# Nanobody changes at the surface of a Leptotrichia C40 family peptidase

The target is a C40 family peptidase from Leptotrichia.

Target sequence: MTSSGAASTAVRDQIISFAQTKLGSPYVWGATGPNTFDCSGFVGYVFKKAANVSLPRVSSSQATFKPRISSMNMTKGDLVFFETTGKGRISHVGIYMGNRQFIHASSGSRRVTVSSLDSNFYNKTFRWAINPFSS

Starting nanobody, numbered sequentially along the chain: DVQLVESGGGLVQAGGSLGLSCAASGTISRILQMGWYRQAPGKQREMVATSASDGTIAYADSAKGRFTISRDNAKNTVYLQMNSLKPEDTAVYYCNYVLEIAPEEEREYWGQGTQVTVSS

In silico complex, binder last:
């Protein structure tokens, strides 16, 4: 039975395509779209608009929305989570695009942009991923 | 500072219901999100339900259709109504508040937890 897998693949493609339409949108703390975002607001907006999935508002809650998965098992449309403040809790989120890249609203870049999990900063701060469609 | 006071836990038979509440007291800044988490023995703490100040509500799959989160903003209180309880819902339930304590500065607060035990 591959129907749920095909639907998941199609929905994951829609998420990535829609997320990419927001490249360059300004980062604004507290923003949830349609034209400005913070990190968890961007992810929430994309998932609601492209997949009708209601994610929690804050990244630390998004990180526990579904069971953790190994970084070895990520596929496009999964969520990737980081601890970027040194305070011991999840503080940042992005949408995995494959090939060790993710799209996110970055306060450092001040916009929605694509970054690499292999960059020094994101490699060190990465914590785990989730499959937002798992059951 | 902020203190969270949970109530409503206990022992219930499978198929039963429990209502949890959690009131915040102390110096309450802008509340961004209220929520419920749980932790069963030997498992990681997991999100159950969240209610954000912008109206966003999210549920874990295990809670959808059975649990309802609600809030009373005037009382700084969050509730979790749990219906159709199953033994696998047995856990310590924690309330969680995320407050904005300064521009772009958030702080999480956790209750001490309340035990929910569902017997078969």
């Amino acid at each position: 039975m591959t129907s749920s897998g095909a639907a998941s693949t199609a929905v994951r493609d829609q998420i990535i395509s829609f997320a990419q339409t927001k490249l360059g949108s300004p980062y604004v703390w507290g923003a949830t779209g349609p034209n400005t975002f913070d990190c968890s607001g961007f992810v929430g907006y994309v998932f609601k608009k492209a997949a009708n999935v209601s994610l929690p508002r804050v990244s630390s809650s998004q990180a526990t929305f579904k069971p953790r998965i190994s970084s070895m098992n990520m596929t496009k449309g999964d969520l990737v989570f980081f601890e970027t403040t040194g305070k011991g809790r999840i503080s940042h989120v992005g949408i995995y695009m494959g090939n060790r890249q993710f799209i996110h609203a970055s306060s450092g870049s001040r916009r929605v942009t694509v970054s690499s999990l292999d960059s020094n900063f994101y490699n060190k701060t990465f914590r785990w991923a989730i499959n937002p469609f798992s059951s | 500072d902020v203190q969270l006071v949970e109530s409503g836990g206990g022992l219930v038979q499978a198929g039963g219901s429990l209502g949890l509440s959690c009131a915040a007291s102390g110096t309450i800044s802008r509340i961004l999100q209220m929520g419920w988490y749980r932790q069963a023995p030997g498992k990681q703490r997991e999100m159950v339900a969240t209610s954000a100040s912008d109206g966003t509500i999210a549920y874990a799959d295990s809670a959808k259709g059975r649990f309802t989160i609600s809030r009373d903003n005037a009382k700084n209180t969050v509730y979790l109504q749990m219906n159709s309880l199953k033994p696998e819902d047995t856990a310590v339930y924690y309330c969680n508040y995320v407050l904005e304590i300064a521009p772009e500065e958030e702080r999480e607060y956790w209750g001490q937890g309340t035990q929910v035990t569902v017997s078969s």

All structures and outcomes here are model predictions, and experiments could show different effects on binding.

## The target's Pro56–Val58 loop and Arg89

Step 1 makes Q33E in CDR1 and scores above the starting design. Like Gln33, Glu33 hydrogen bonds to the backbone of target Arg57 and Val58, rests against Val58 and hydrogen bonds to Ser61. With these contacts unchanged, the gain may come from the charge, since a carboxylate is a good hydrogen-bond acceptor and complements the nearby arginine. This variant becomes the incumbent, the design on which the next change is made and against which it is judged.

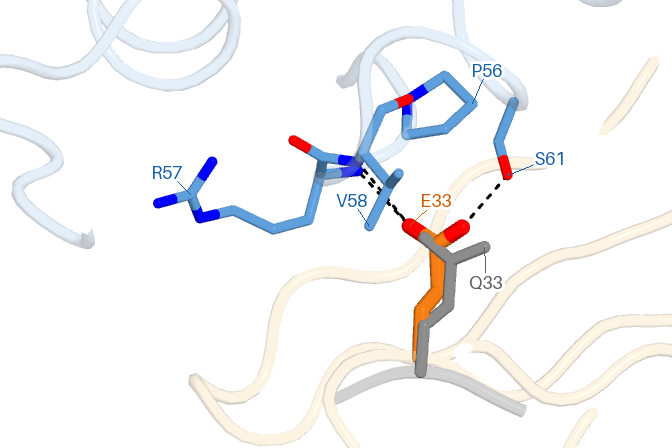
Q33E beside target Pro56, Arg57, Val58 and Ser61, with the old side chain gray, the new one orange and target residues blue. Each close-up shows one of several predicted models, with close polar atoms joined by dashes; the discussion ignores those that don't recur across predictions.

Step 2 combines R30E in CDR1, A58G in CDR2 and E105L in CDR3, and scores far below the incumbent. The variant has no reliable placement on the target. Binder Arg30 makes no lasting contact, but the other changes remove the Ala58 methyl from target Leu55 and Pro56 and the Glu105 salt bridge to target Lys87. Either loss could contribute.

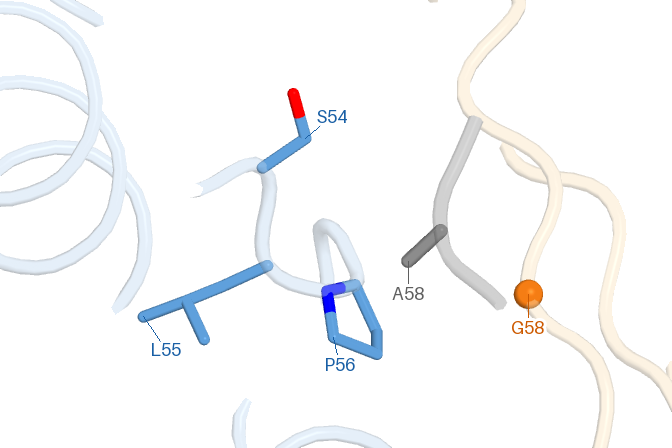
A58G beside target Ser54, Leu55 and Pro56.

In step 3, the CDR3 change E106Y scores below the incumbent. Glu106 forms a salt bridge with target Arg89. Tyr106 instead lies against target Trp29, Val58 and Arg89, hydrogen bonding to Trp29 and, through backbone, to Arg89, while binder Glu108 gains a hydrogen bond to target Ser60. This broader contact apparently does not repay the lost charge pair.

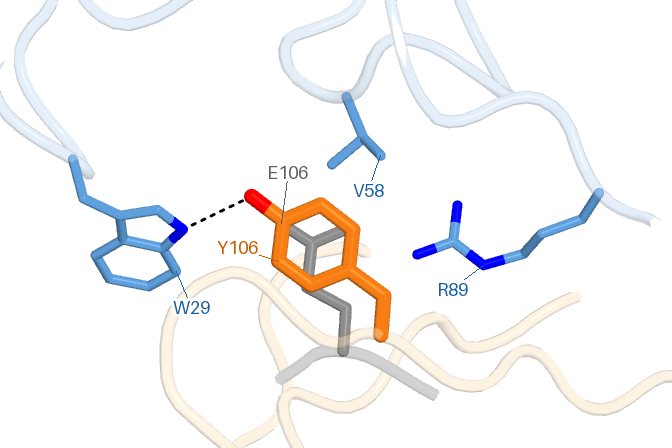
E106Y among target Trp29, Val58 and Arg89.

Step 4 joins E33R with the CDR2 changes I57G and Y59N, and scores far below the incumbent. No dependable complex is predicted. Binder Ile57 and Tyr59 only graze target Ser54 and Phe65, respectively, whereas Glu33 is closely engaged. Reversing its charge beside target Arg57 is a plausible cause, though untested alone.

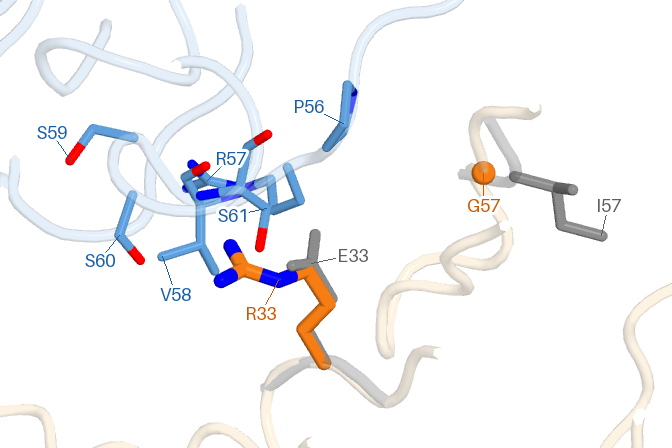
E33R and I57G, overlaid on the earlier pose, with target Pro56 through Ser61.

E106H, in step 5, scores below the incumbent. His106 sits against target Trp29 and has a backbone hydrogen bond to Arg89, but the salt bridge is gone. Two different rings now give the same result, suggesting that negative charge is worth more here than aromatic packing. Glu106 stays.

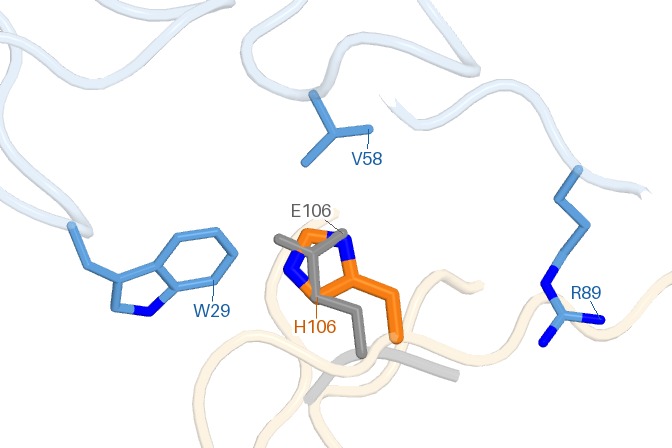
E106H among target Trp29, Val58 and Arg89.

Step 6 combines R30K with the CDR3 changes V98I and E108D, and scores far above the incumbent. Binder Val98 only brushes target Val58 and Arg89, whereas Ile98, one carbon larger, settles against the hydrophobic Val58. Asp108 keeps the salt bridge to Arg89 without the packing of Glu108, and neither Arg30 nor Lys30 holds a steady target contact. In CDR2, Asp54 and Thr56 gain packing against target Arg57. The step does not separate these contributions, and all three changes are carried forward.

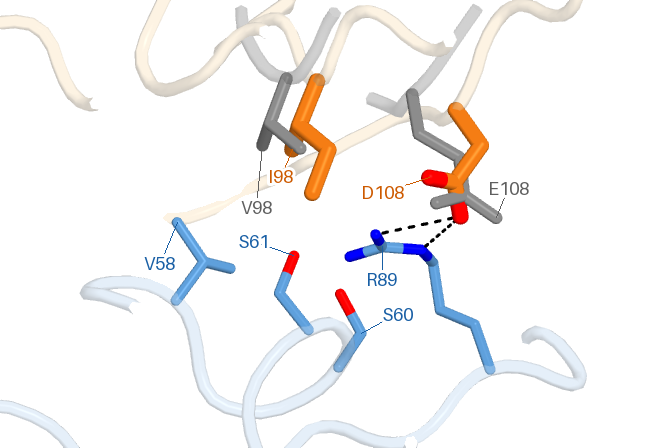
V98I and E108D with target Val58, Ser60, Ser61 and Arg89.

## Side chains around target Leu55, Pro56 and Arg57

With A58L, step 7 scores far below the new incumbent. Binder Ala58 fits against target Leu55 and Pro56, and the leucine variant cannot be placed with confidence. Together with the glycine variant in step 2, this suggests a space suited to a methyl group, where more hydrophobic bulk is hard to accommodate.

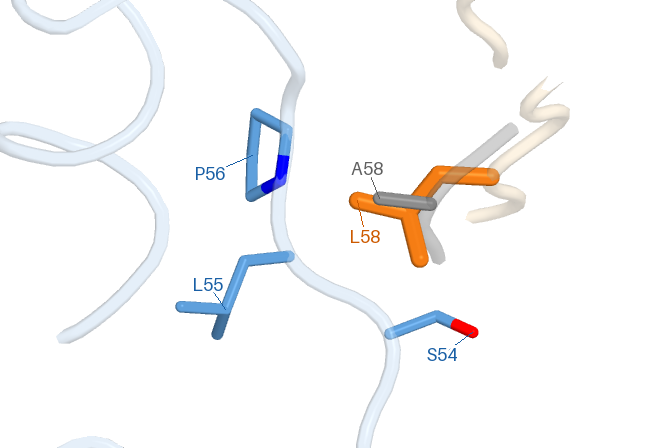
A58L beside target Ser54, Leu55 and Pro56.

Step 8 makes L32S in CDR1, T50I in CDR2 and R107K in CDR3, and scores far below the incumbent. Binder Thr50 lies against target Pro56, while Leu32 and Arg107 only skim target Val58 and Arg89, respectively. The variant's binding mode is uncertain. Isoleucine could crowd the proline, or serine could weaken the support that leucine gives CDR1.

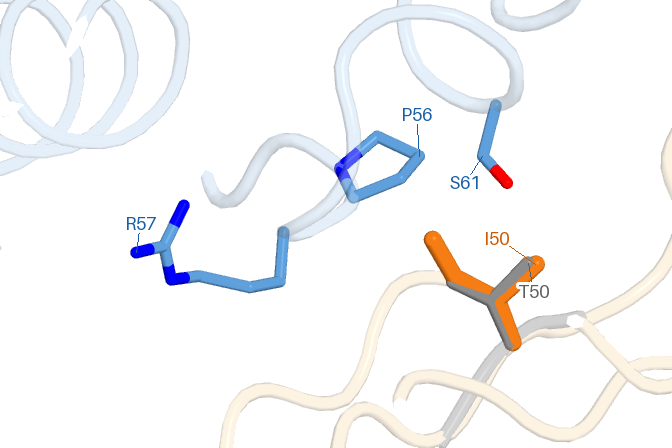
T50I, overlaid on the earlier pose, with target Pro56, Arg57 and Ser61.

E33N scores far below the incumbent in step 9, leaving no trustworthy pose. Asparagine is neutral and one carbon shorter than glutamate. Because neutral Gln33 makes the same hydrogen bonds as Glu33, reach is the likelier problem: Asn33 may be unable to span the Arg57–Val58 backbone and Ser61 of the target.

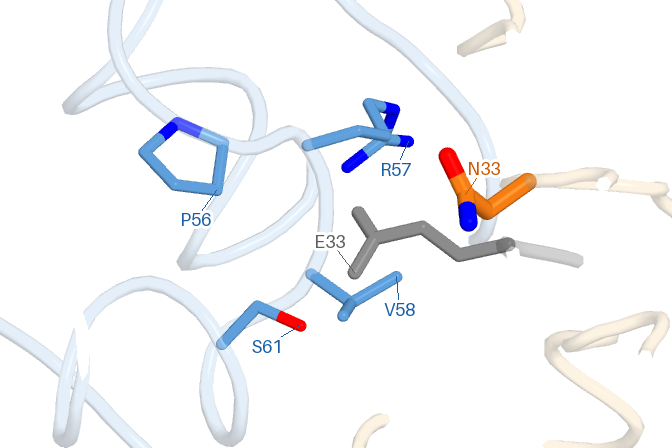
E33N beside target Pro56, Arg57, Val58 and Ser61.

Step 10 introduces A52P in CDR2 and scores far below the incumbent. Ala52 rests on target Arg57, and with proline the model finds no convincing complex. Proline restricts the backbone and removes its amide hydrogen, which may distort the loop that also brings binder Asp54 and Thr56 to this arginine.

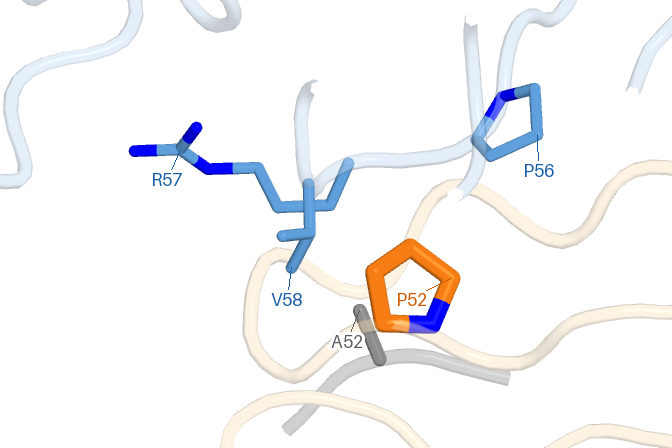
A52P, overlaid on the earlier pose, with target Pro56, Arg57 and Val58.

In step 11, T50Q alone scores far below the incumbent. The compact Thr50 meets target Pro56, whereas the glutamine variant has no well-defined position. A longer, more flexible side chain probably fits poorly against the proline ring.

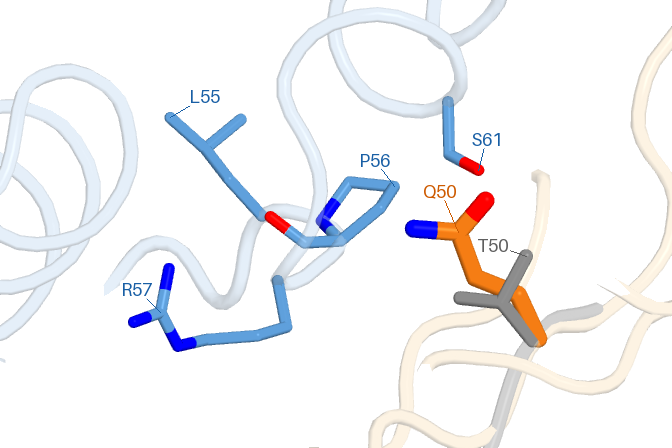
T50Q, overlaid on the earlier pose, with target Leu55, Pro56, Arg57 and Ser61.

Step 12 brings together L32P, T50N and R107W, and scores far below the incumbent, again without a reliable pose. Asparagine lacks the methyl and branching with which Thr50 meets target Pro56. Proline and tryptophan replace residues with little target contact but could reshape CDR1 and CDR3, so the cause remains open.

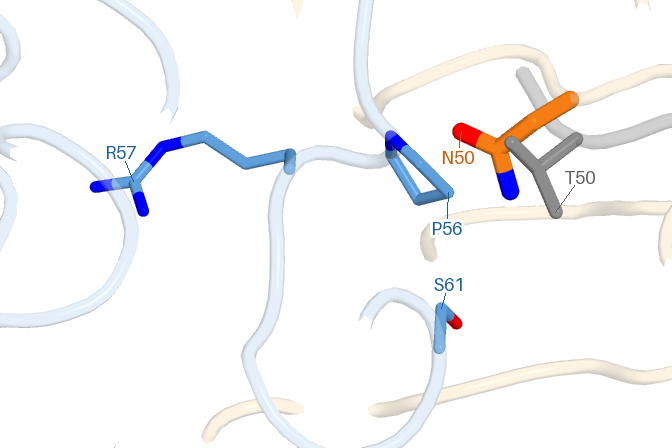
T50N beside target Pro56, Arg57 and Ser61.

## Contacts with target Arg89, Arg57 and Trp29

D108E, in step 13, scores about level with the incumbent. Glu108 retains the salt bridge to target Arg89 and adds packing against it, to no clear benefit, so Asp108 stays. Either acid appears to serve. This reversal also suggests that the gain in step 6 owes more to V98I or R30K, of which only V98I visibly improves a contact.

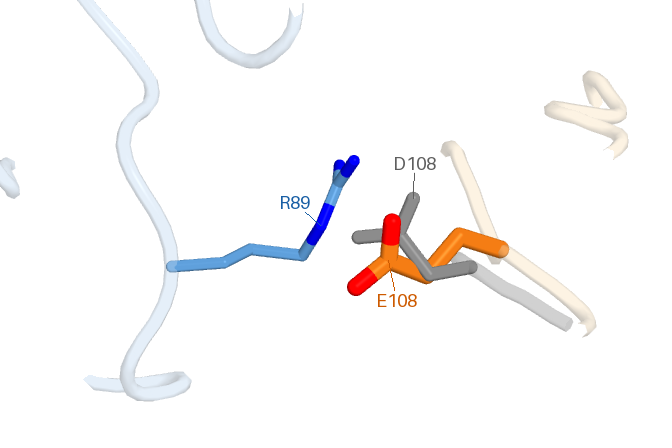
D108E beside target Arg89.

Step 14 makes D54R in CDR2 and scores far below the incumbent. Binder Asp54 both packs against target Arg57 and forms a salt bridge with it. The variant cannot be placed reliably, probably because a bulky, repelling side chain replaces a short, attracting one.

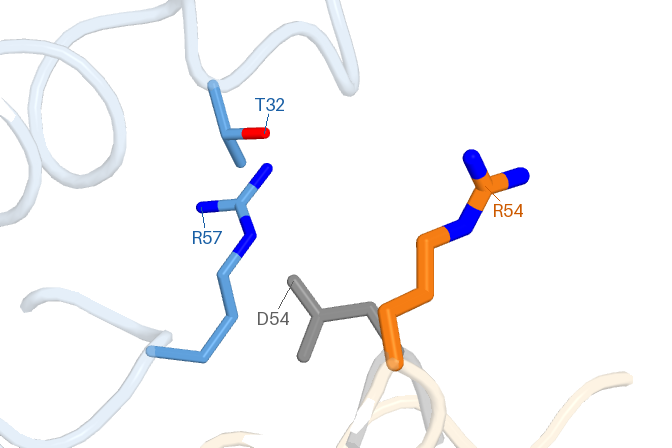
D54R with target Thr32 and Arg57.

The combination of E33F, D54E and I57R in step 15 scores far below the incumbent, and its pose is unresolved. Phenylalanine cannot supply the side-chain hydrogen bonds of Glu33. Glu54 keeps the charge facing target Arg57 but alters its reach, and binder Ile57, which only grazes target Ser54, becomes positive. The change at 33 is a likely culprit, so this says little about D54E alone.

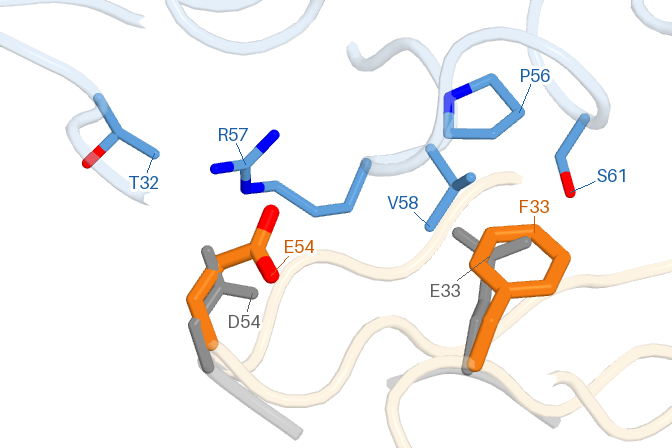
E33F and D54E, overlaid on the earlier pose, with target Thr32, Pro56, Arg57, Val58 and Ser61.

Step 16 alters CDR3 with I98W, E104I and R107N, and scores far below the incumbent. No credible arrangement is predicted. Tryptophan may be too large for the place where Ile98 meets target Val58, but the variant also replaces Glu104, which lies against target Trp29, and Arg107, which skims Arg89.

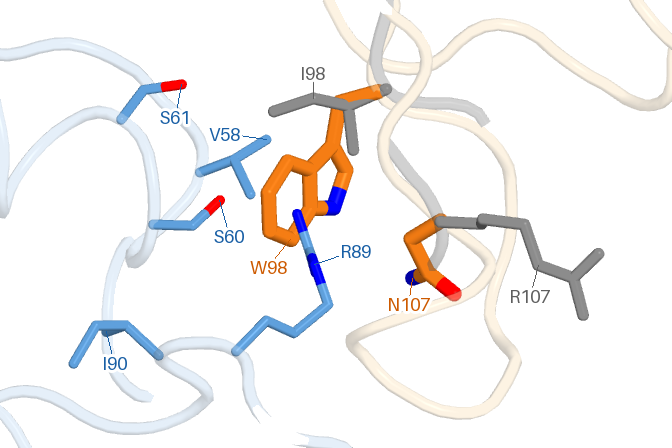
I98W and R107N, overlaid on the earlier pose, with target Val58, Ser60, Ser61, Arg89 and Ile90.

T50L scores far below the incumbent in step 17, with no dependable pose to replace the one in which Thr50 meets target Pro56. Hydrophobic leucine fares as poorly as polar glutamine, and the variants containing isoleucine or asparagine agree. The site seems to depend on threonine's small size and shape, and perhaps its hydroxyl.

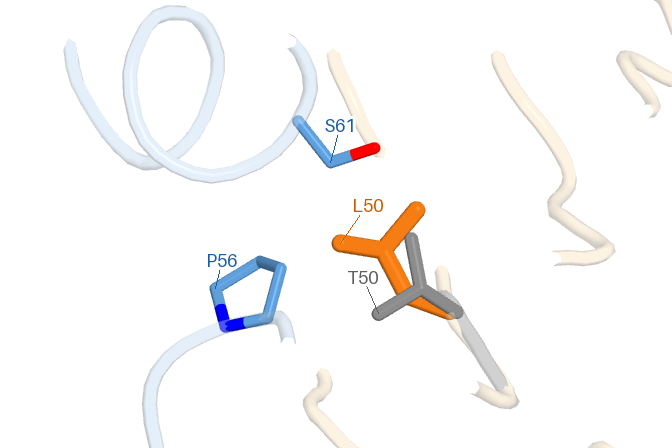
T50L, overlaid on the earlier pose, with target Pro56 and Ser61.

Step 18 makes E100R in CDR3 and scores above the incumbent. Glu100 hardly reaches target Trp29, whereas Arg100 packs against it, and binder Glu104 loses its own contact with that ring. Arginine's long chain and flat, positive tip suit an aromatic face, so a cation–π interaction may explain the gain. The change is kept.

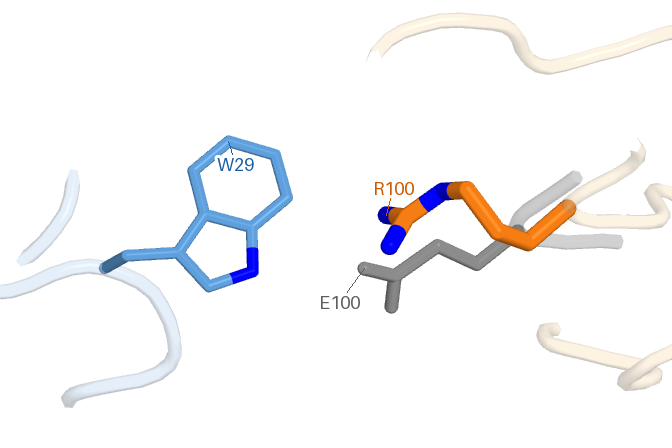
E100R beside target Trp29.

## The whole interface

The best design carries R30K, Q33E, V98I, E100R and E108D. It scores far above the starting nanobody, and its interface is predicted with confidence.

Best design: DVQLVESGGGLVQAGGSLGLSCAASGTISKILEMGWYRQAPGKQREMVATSASDGTIAYADSAKGRFTISRDNAKNTVYLQMNSLKPEDTAVYYCNYILRIAPEEERDYWGQGTQVTVSS

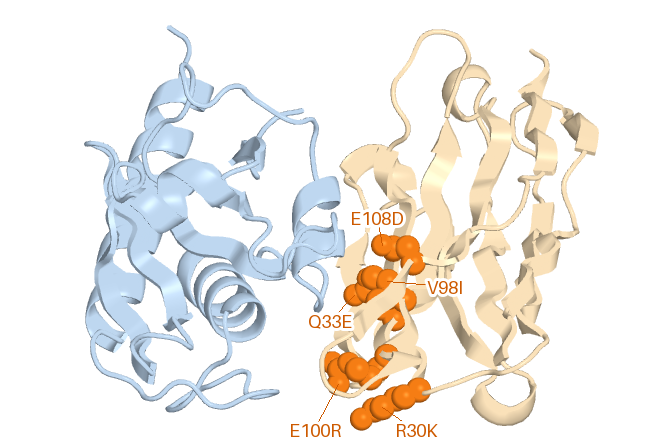
The final complex, with the target pale blue, the binder pale orange and side chains that differ from the start as orange spheres.

The predictions favor a binder that fits closely around the target's Leu55–Val58 loop and offers acids to its arginines. Binder Glu33 supplies a long, negative hydrogen-bond acceptor for the loop backbone and Ser61. Asp54 pairs with target Arg57, while Glu106 and either acid at 108 pair with target Arg89.

The preferred packing comes from small side chains: binder Ala58 on target Leu55 and Pro56, Thr50 on Pro56, and Ala52 and Thr56 on Arg57. Medium-sized Ile98 appears to suit target Val58, and Arg100 suits Trp29. In the framework, Tyr37 meets target Thr64, Met47 meets Phe65 and Asp61 pairs with Lys66, although no step tests these positions.

The predictions argue against larger side chains at binder positions 50 and 58, proline at 52, a shorter side chain at 33, positive charge at 54, and trading the salt bridge at 106 for aromatic contact. Arginine or phenylalanine at 33 and tryptophan at 98 also look unfavorable, though they appear only alongside other changes.